Engineer: The surface this antibody Fv covers is a patch of strands and adjoining loops, rich in charged side chains, on the hypervirulence associated protein TUDOR domain-containing protein from Saccharomonospora xinjiangensis.

The target sequence is: MTEFKKGDRVRWDAGNQSSVGTVEEKITSETRAAGRTVRASEEHPQYLVRSEKTGRTAVHHPDKLHKAD

The starting Fv is: VH: QVQLQQSGTELMRPGASVKISCKAFGYTSTSGLMNWMKQRPGQGLDWIGYIITYSDYTTNNRKFKGKATLTVDRSSSTAYMELSSLTSEDSAVYYCARDDIASDAMAYWGQGTLVTVSA VL: DIVLTQSPTYLAVSLGQRATISCRASESVYEGGDDFLHWYQQKPGQPPKLLIYRASNLESGIPARFSGSGSRTDFTLTINPVETDDVATYYCQQFYDAPRTFGSGTKLEIK

Predicted starting complex, target first:
């Protein structure tokens, strides 16, 4: 149900803070991103997102991401 | 591999504005973040800001607030930086650079654009 | 703003010896198991080239004689052995927080 595409503006929680950024990539296989090895699959995809405020990337499961206005 | 090609040398008068281009070739979507840097002769590097190319969101170093405006034309894979109200302090080489998603480091750099502002 | 202080400003090293370049951050750049600090090499007339990312990771295509170490506020770039191709200026750079900042640079020469 929840699926994101490159360029979507999204919001997620990071620690005690809320972050806003942009979806850069859907990750569907083991790959290097955001400084680590990400273990994703077609069945369990994850999303590379980039924070507007810091420019840093993070990788999140789709259930942790929400469309932002 | 991403390759970045910047526009050529600019010889400018004080008070004018200049717009520098940075065109991406190859894997243009390895990162959605384009950085710009300033380097005066014999000096270090100042980070001007970045633009998130998919959302047009920009963040500028406050040193360059009102000086530099960052934009992108996605149809041509070209990023732009406009420098306004030029003074001799703006004479420098300007670089564009793109982050790599594996490292979050500026792995791809343009060749630089020399801007000279005559006194 | 996070200030990066490099030392020495100038470094002369004999061919085949070890060069050590220091970068000290005014506040920790560590979060979540990572140090958000990179090292670049810049030769005259060229853009910087990425050498080491996230303190200690060697960028693809960079010779193994380059290495990075350190954490939080204290970082070191090591070149061992130094070769003639290494004559350049070296910069550390942090991306922990905006604005992104560079160290003042260390110019390496062969003596």
């Amino acid at each position: 149900m929840t699926e994101f595409k490159k360029g979507d503006r999204v919001r997620w929680d990071a620690g005690n803070q809320s972050s806003v950024g942009t979806v850069e990539e859907k990750i569907t296989s083991e790959t290097r991103a955001a400084g680590r090895t990400v273990r994703a699959s077609e069945e369990h995809p994850q999303y590379l997102v980039r924070s507007e405020k810091t420019g840093r990337t993070a990788v999140h499961h789709p259930d942790k991401l929400h469309k932002a206005d | 591999q991403v390759q970045l090609q910047q526009s050529g040398t600019e010889l400018m008068r004080p008070g004018a504005s200049v717009k520098i281009s940075c065109k991406a070739f190859g894997y243009t979507s390895t990162s959605g973040l384009m950085n710009w840097m300033k380097q005066r002769p014999g000096q270090g590097l100042d980070w001007i800001g970045y633009i998130i190319t998919y959302s047009d969101y920009t963040t500028n170093n406050r040193k360059f607030k009102g000086k530099a405006t960052l934009t992108v034309d996605r149809s041509s894979s070209t990023a732009y930086m406009e420098l306004s109200s030029l003074t001799s302090e703006d004479s420098a080489v300007y670089y564009c650079a793109r982050d790599d998603i594996a490292s979050d480091a500026m792995a791809y750099w343009g060749q630089g654009t020399l801007v000279t502002v005559s006194a | 703003d996070i200030v990066l202080t490099q030392s020495p400003t100038y470094l002369a090293v004999s061919l085949g010896q070890r060069a050590t370049i220091s970068c000290r951050a005014s506040e920790s750049v560590y979060e979540g198991g990572d140090d958000f600090l990179h090292w670049y090499q810049q030769k005259p007339g060229q853009p910087p080239k990425l050498l080491i990312y996230r303190a200690s990771n060697l960028e693809s295509g960079i010779p193994a004689r380059f290495s990075g170490s350190g954490s939080r506020t204290d970082f070191t770039l090591t070149i061992n052995p130094v070769e003639t191709d290494d004559v350049a200026t070296y910069y550390c750079q942090q991306f922990y927080d905006a604005p992104r900042t560079f160290g003042s640079g260390t110019k390496l020469e062969i003596k």

With each chain numbered sequentially, how do the two meet?

Analyst: The heavy chain surrounds target R50 and reaches the loops at target A34 to G35 and E52 to T54, while the light chain gathers around target R56. All structures and effects here come from a structure prediction model, so real binding may differ.

Engineer: What happens with heavy S31->L + heavy L33->Q?

Analyst: Both sit in CDR-H1, where S31 hydrogen bonds to target R50 and L33 rests against target R50 and G55. The pair is expected to reduce affinity, so the starting design remains the current lead. Heavy L31 touches target K6 instead of R50, and heavy Q33 keeps R50 but leaves G55. Either loss could matter, even though heavy I52 gains contact with R50.

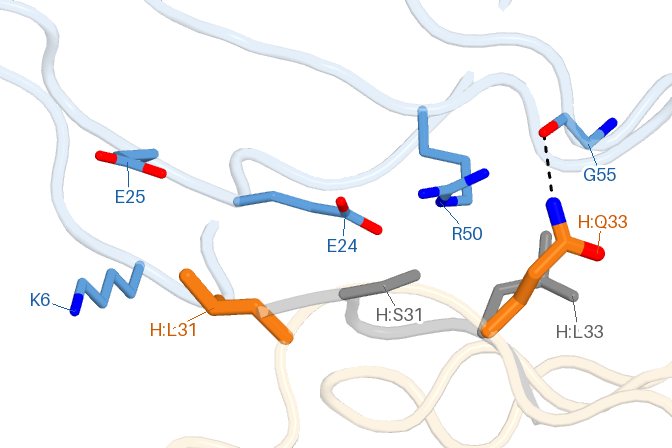
Heavy S31->L + heavy L33->Q, with old side chains in gray, new ones in orange, and target K6, E24, E25, R50 and G55 in blue. These views use one predicted model apiece and draw its polar contacts as dashes; only those that persist from model to model count as bonds in the text.

Engineer: And light Y96->M + light R100->A?

Analyst: In CDR-L3, the backbone of Y96 hydrogen bonds to target R56, and R100 lies near the like charge of target R50. This mutant is expected to reduce affinity sharply. No reliable bound arrangement emerges, so there are no new contacts to interpret. Removing an apparent repulsion seems insufficient here, though neither replacement can be blamed alone.

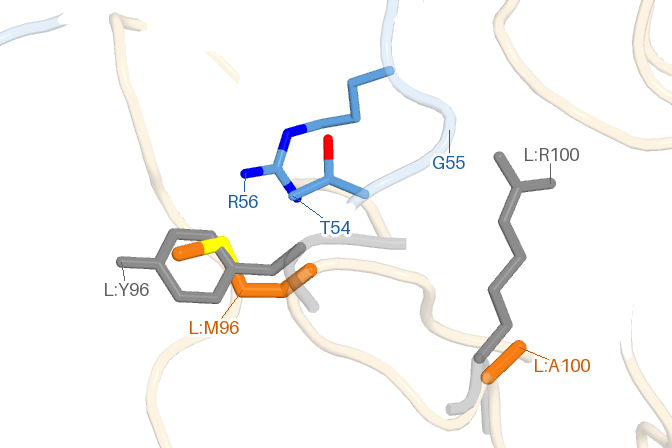
Light Y96->M + light R100->A, with target T54, G55 and R56.

Engineer: What about heavy I101->V?

Analyst: This CDR-H3 residue forms a backbone-to-backbone hydrogen bond with target A34 and leans on target L48. Predicted affinity is about the same, and the current lead stays. Valine preserves both contacts, suggesting that the extra carbon of isoleucine contributes little.

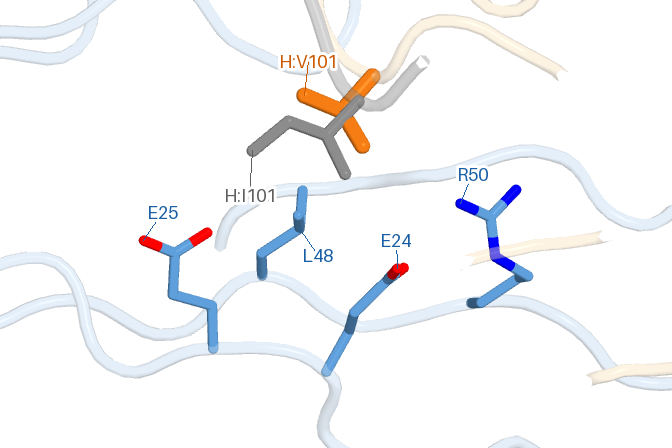
Heavy I101->V beside target E24, E25, L48 and R50.

Engineer: How does heavy Y54->G + light R54->Y fare?

Analyst: Heavy Y54 in CDR-H2 covers target K6 and G7, while light R54 in CDR-L2 touches target G35. A large reduction in affinity is expected. The Fv's placement becomes too uncertain to assign contacts. Glycine removes a broad side chain and may loosen its loop, but the light chain tyrosine could also be responsible.

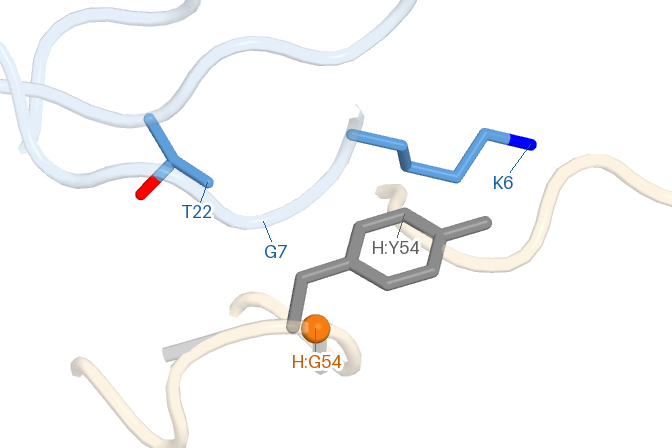
Heavy Y54->G, laid onto the earlier design's pose, near target K6, G7 and T22.

Engineer: What does heavy Y50->T do?

Analyst: Y50, in CDR-H2, lies against target T54 and G55 and hydrogen bonds to the backbone of target E52 and G55. The replacement is expected to reduce affinity. Threonine makes no consistent contact with the target. It also has a hydroxyl, but is probably too short to deliver it to that loop.

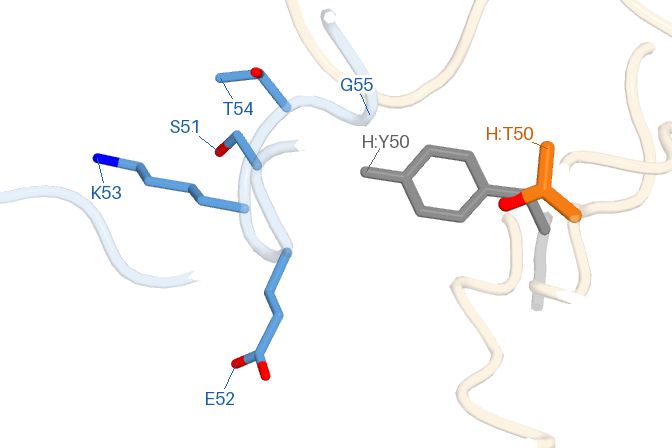
Heavy Y50->T and the target stretch from S51 to G55.

Engineer: And light F95->I?

Analyst: F95 in CDR-L3 presses against target R56. This mutant is expected to enhance affinity and becomes the current lead. Isoleucine retains the packing, and its backbone now hydrogen bonds to R56. Elsewhere, heavy Y50 bonds to the backbone of target T54, heavy I52 meets target R50, and heavy S55 meets target T22. Light R100 is no longer close to target R50, and heavy Y54 leaves target G7. The smaller side chain may let both chains settle more favorably.

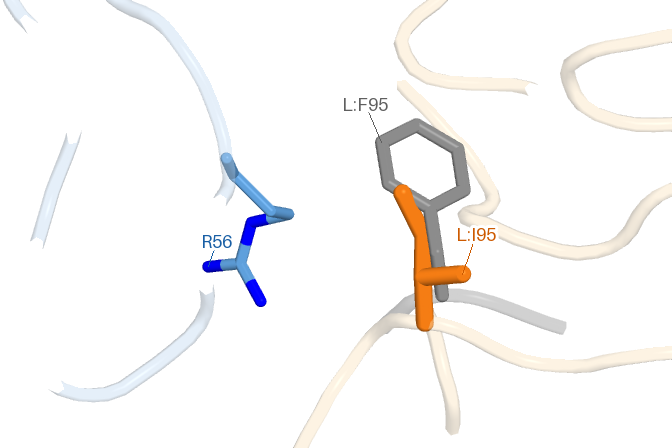
Light F95->I next to target R56.

Engineer: With light I95 in place, what about heavy L33->G?

Analyst: The leucine sits against target R50 and G55, and removing it is expected to reduce affinity greatly. Glycine only grazes target E24 and R50, hydrogen bonds from CDR-H2 rearrange, and light R100 again approaches the positive charge of R50. The leucine probably fills space that keeps the interface seated.

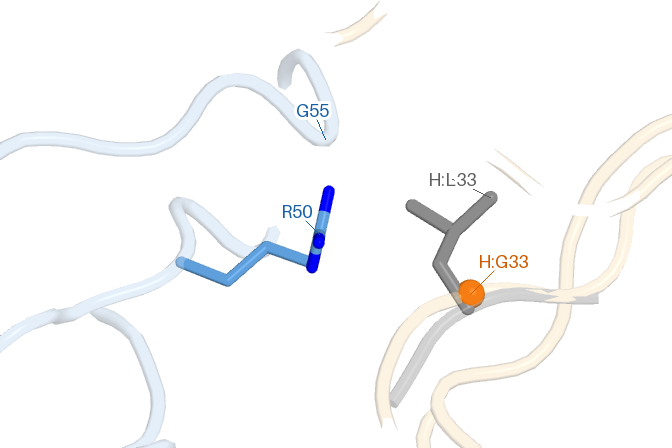
Heavy L33->G with target R50 and G55.

Engineer: What comes of heavy Y57->I + light F36->Y?

Analyst: Heavy Y57 in CDR-H2 contacts target E52, and light F36 in CDR-L1 contacts target R56. Together the replacements are expected to reduce affinity. Both new residues keep those partners, while heavy S55 loses target T22 and heavy T59 gains a hydrogen bond to the E52 backbone. These contacts do not reveal which replacement is costly.

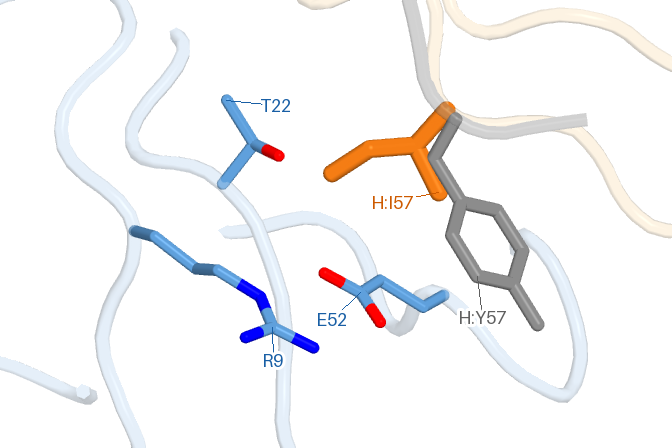
Heavy Y57->I near target R9, T22 and E52.

Engineer: How about heavy L33->Q on its own?

Analyst: Again, the leucine starts out against target R50 and G55. Expected affinity falls steeply relative to the current lead. Glutamine still touches R50 and even hydrogen bonds to the G55 backbone. Taken with the glycine result, this suggests a need for nonpolar bulk: burying an amide can cost more in lost water contacts than a new bond repays.

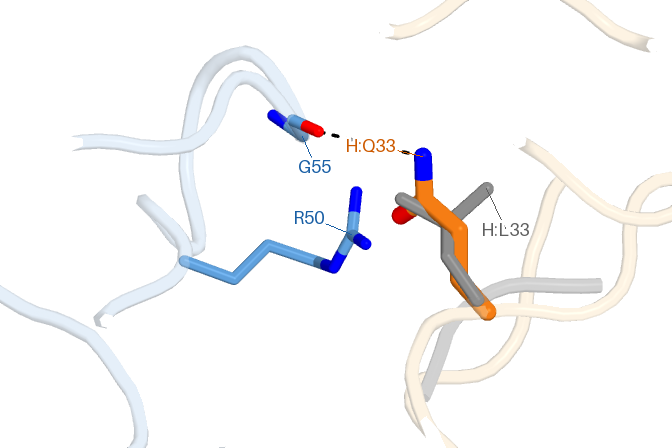
Heavy L33->Q with target R50 and G55.

Engineer: And heavy D104->E?

Analyst: D104 in CDR-H3 touches target R56 and T57, hydrogen bonding to both the backbone and side chain of T57. The replacement is expected to reduce affinity substantially. Glutamate keeps these contacts, but heavy I101 loses its backbone bond to target A34. Accommodating the longer acid may push the rest of the loop out of position.

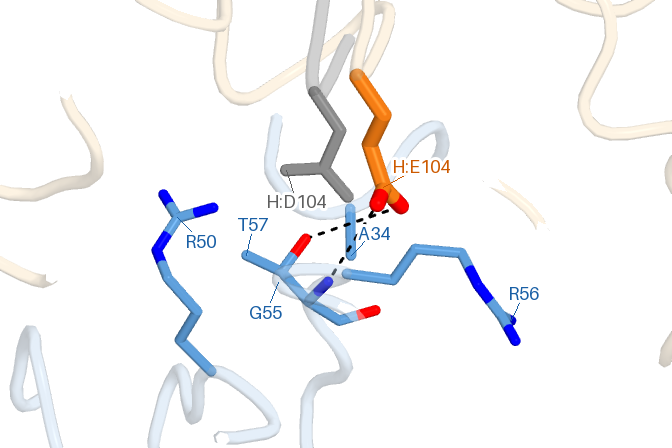
Heavy D104->E among target A34, R50, G55, R56 and T57.

Engineer: What is the effect of light F36->I?

Analyst: The phenyl ring lies against target R56, and its replacement is expected to reduce affinity. Isoleucine still reaches R56, but heavy Y50 loses its bond to the target T54 backbone and heavy Y54 loses target E24. A flat ring may suit arginine's flat, charged group better than a branched chain does. The earlier tyrosine mutant kept a ring, but its second replacement clouds the comparison.

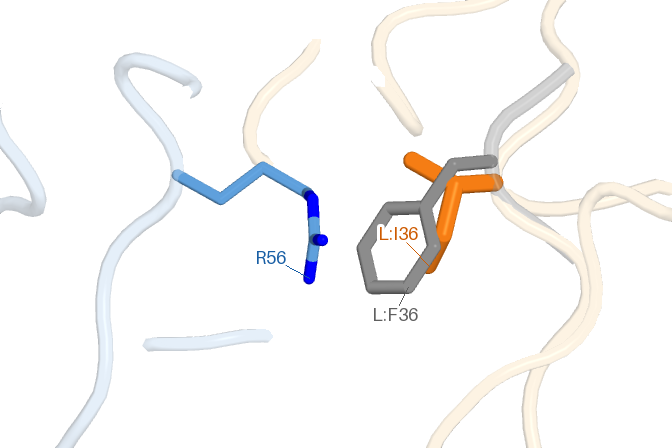
Light F36->I beside target R56.

Engineer: What about heavy Y54->L + light Y96->D?

Analyst: In the current lead, heavy Y54 touches target K6 and E24, and the light Y96 backbone bonds to target R56. Affinity is expected to be essentially unchanged, so the pair is not carried forward. Leucine keeps its contacts and adds target G7, while aspartate keeps the backbone bond and adds a salt bridge to R56. However, heavy D99 loses its salt bridge to target R50, which may offset the gains.

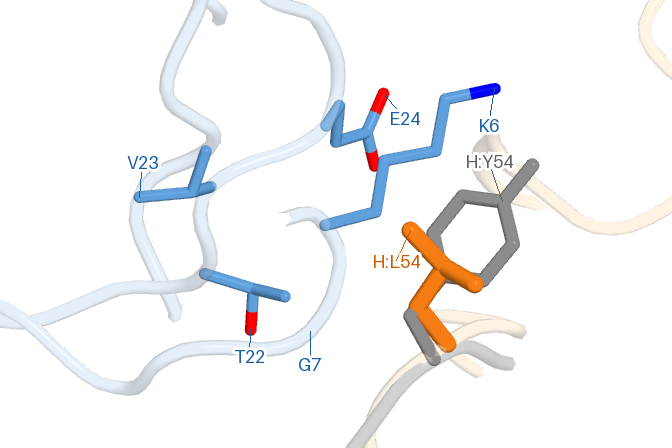
Heavy Y54->L with target K6, G7, T22, V23 and E24.

Engineer: And heavy A102->V?

Analyst: A102 in CDR-H3 touches target R32 and pairs its backbone with that of target G35. Enhanced affinity is expected, making this mutant the current lead. Valine has the same partners, so the contacts alone do not explain the gain. It may cover the hydrocarbon part of R32 more fully, or its branching may favor an extended backbone suited to pairing.

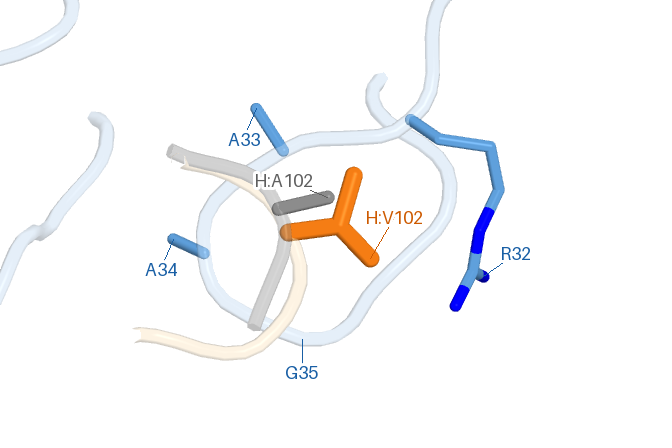
Heavy A102->V alongside target R32, A33, A34 and G35.

Engineer: Building on that, how does heavy G32->E + light Y53->K do?

Analyst: Heavy G32 in CDR-H1 hydrogen bonds through its backbone to target E24, and light Y53, a framework residue, just brushes target R32. The pair is expected to reduce affinity severely. Glutamate forms a salt bridge with target K6 but gives up the E24 bond, and lysine finds no stable partner. CDR-L3 picks up target K53, while CDR-H2 loses some contacts with target T22, E52 and T54. An acid near E24 may shift the whole Fv, although the lysine's share is unknown.

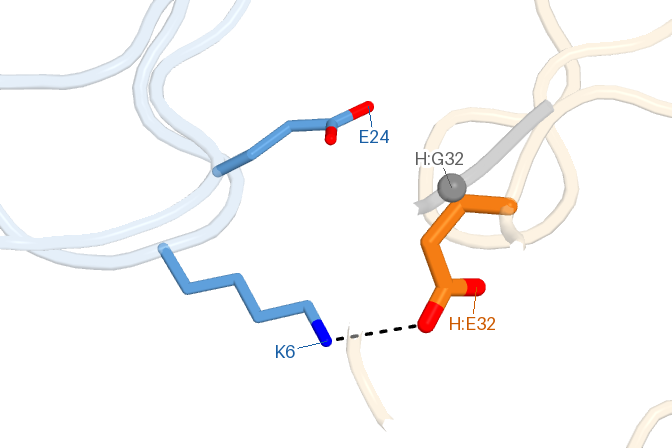
Heavy G32->E near target K6 and E24.

Engineer: What happens with heavy Y54->L + heavy I101->Y?

Analyst: Heavy Y54 rests on target K6 and E24, while heavy I101 touches target L48 and bonds to the target A34 backbone. This combination is expected to enhance affinity and takes over as the current lead. Those contacts all persist. Leucine adds target G7, tyrosine adds packing against target A33 and a backbone hydrogen bond to target T57, and heavy S31 meets target E24. The larger ring plausibly fills this area better, but neither replacement appears alone, so the credit stays with the pair.

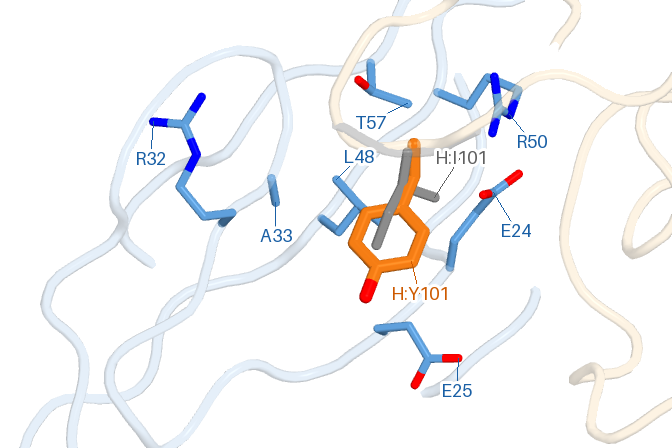
Heavy I101->Y amid target residues including A33, L48, R50 and T57.

Engineer: And light D35->N?

Analyst: D35 in CDR-L1 has no lasting contact with the target. Little or no change in affinity is expected, and the current lead stands. Asparagine finds no partner either, so this charge is probably too remote to matter.

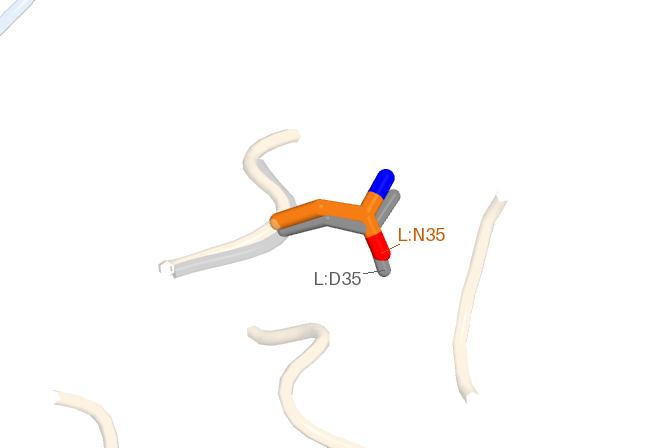
Light D35->N, with no target residue close enough to be drawn.

Engineer: Which design comes out best overall?

Analyst: The one carrying light F95->I + heavy A102->V + heavy Y54->L + heavy I101->Y. It is expected to enhance affinity greatly over the start, and its interface is predicted with confidence.

Its sequence is: VH: QVQLQQSGTELMRPGASVKISCKAFGYTSTSGLMNWMKQRPGQGLDWIGYIITLSDYTTNNRKFKGKATLTVDRSSSTAYMELSSLTSEDSAVYYCARDDYVSDAMAYWGQGTLVTVSA VL: DIVLTQSPTYLAVSLGQRATISCRASESVYEGGDDFLHWYQQKPGQPPKLLIYRASNLESGIPARFSGSGSRTDFTLTINPVETDDVATYYCQQIYDAPRTFGSGTKLEIK

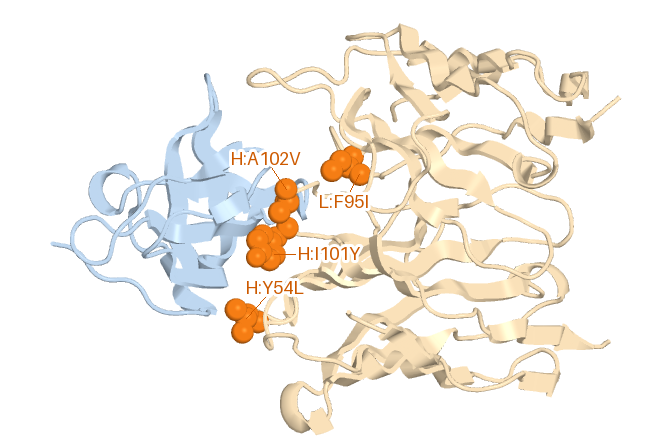
The whole final complex, with the target in pale blue, the binder in pale orange, and side chains that differ from the start as orange spheres.

Engineer: So what does this target want from a binder?

Analyst: The predictions favor close packing around target R50 and R56, plus hydrogen bonds to exposed target backbone. At R50, that means nonpolar bulk at heavy 33 and the short acid heavy D104, which also holds target T57. Around R56, they favor isoleucine at light 95 and phenylalanine at light 36, with light E31 supplying a salt bridge.

Heavy Y50 provides the reach to bond along target E52 to G55. CDR-H3 pairs with the backbone of target A34 and G35, doing best with valine at heavy 102 and with tyrosine at heavy 101 accompanied by leucine at heavy 54.

The predictions discourage emptying heavy 33 or making it polar, shortening heavy 50, lengthening heavy 104 and, less certainly, replacing heavy G32. An added salt bridge or hydrogen bond is not enough by itself: the favored side chains are those that fit while preserving the surrounding backbone contacts.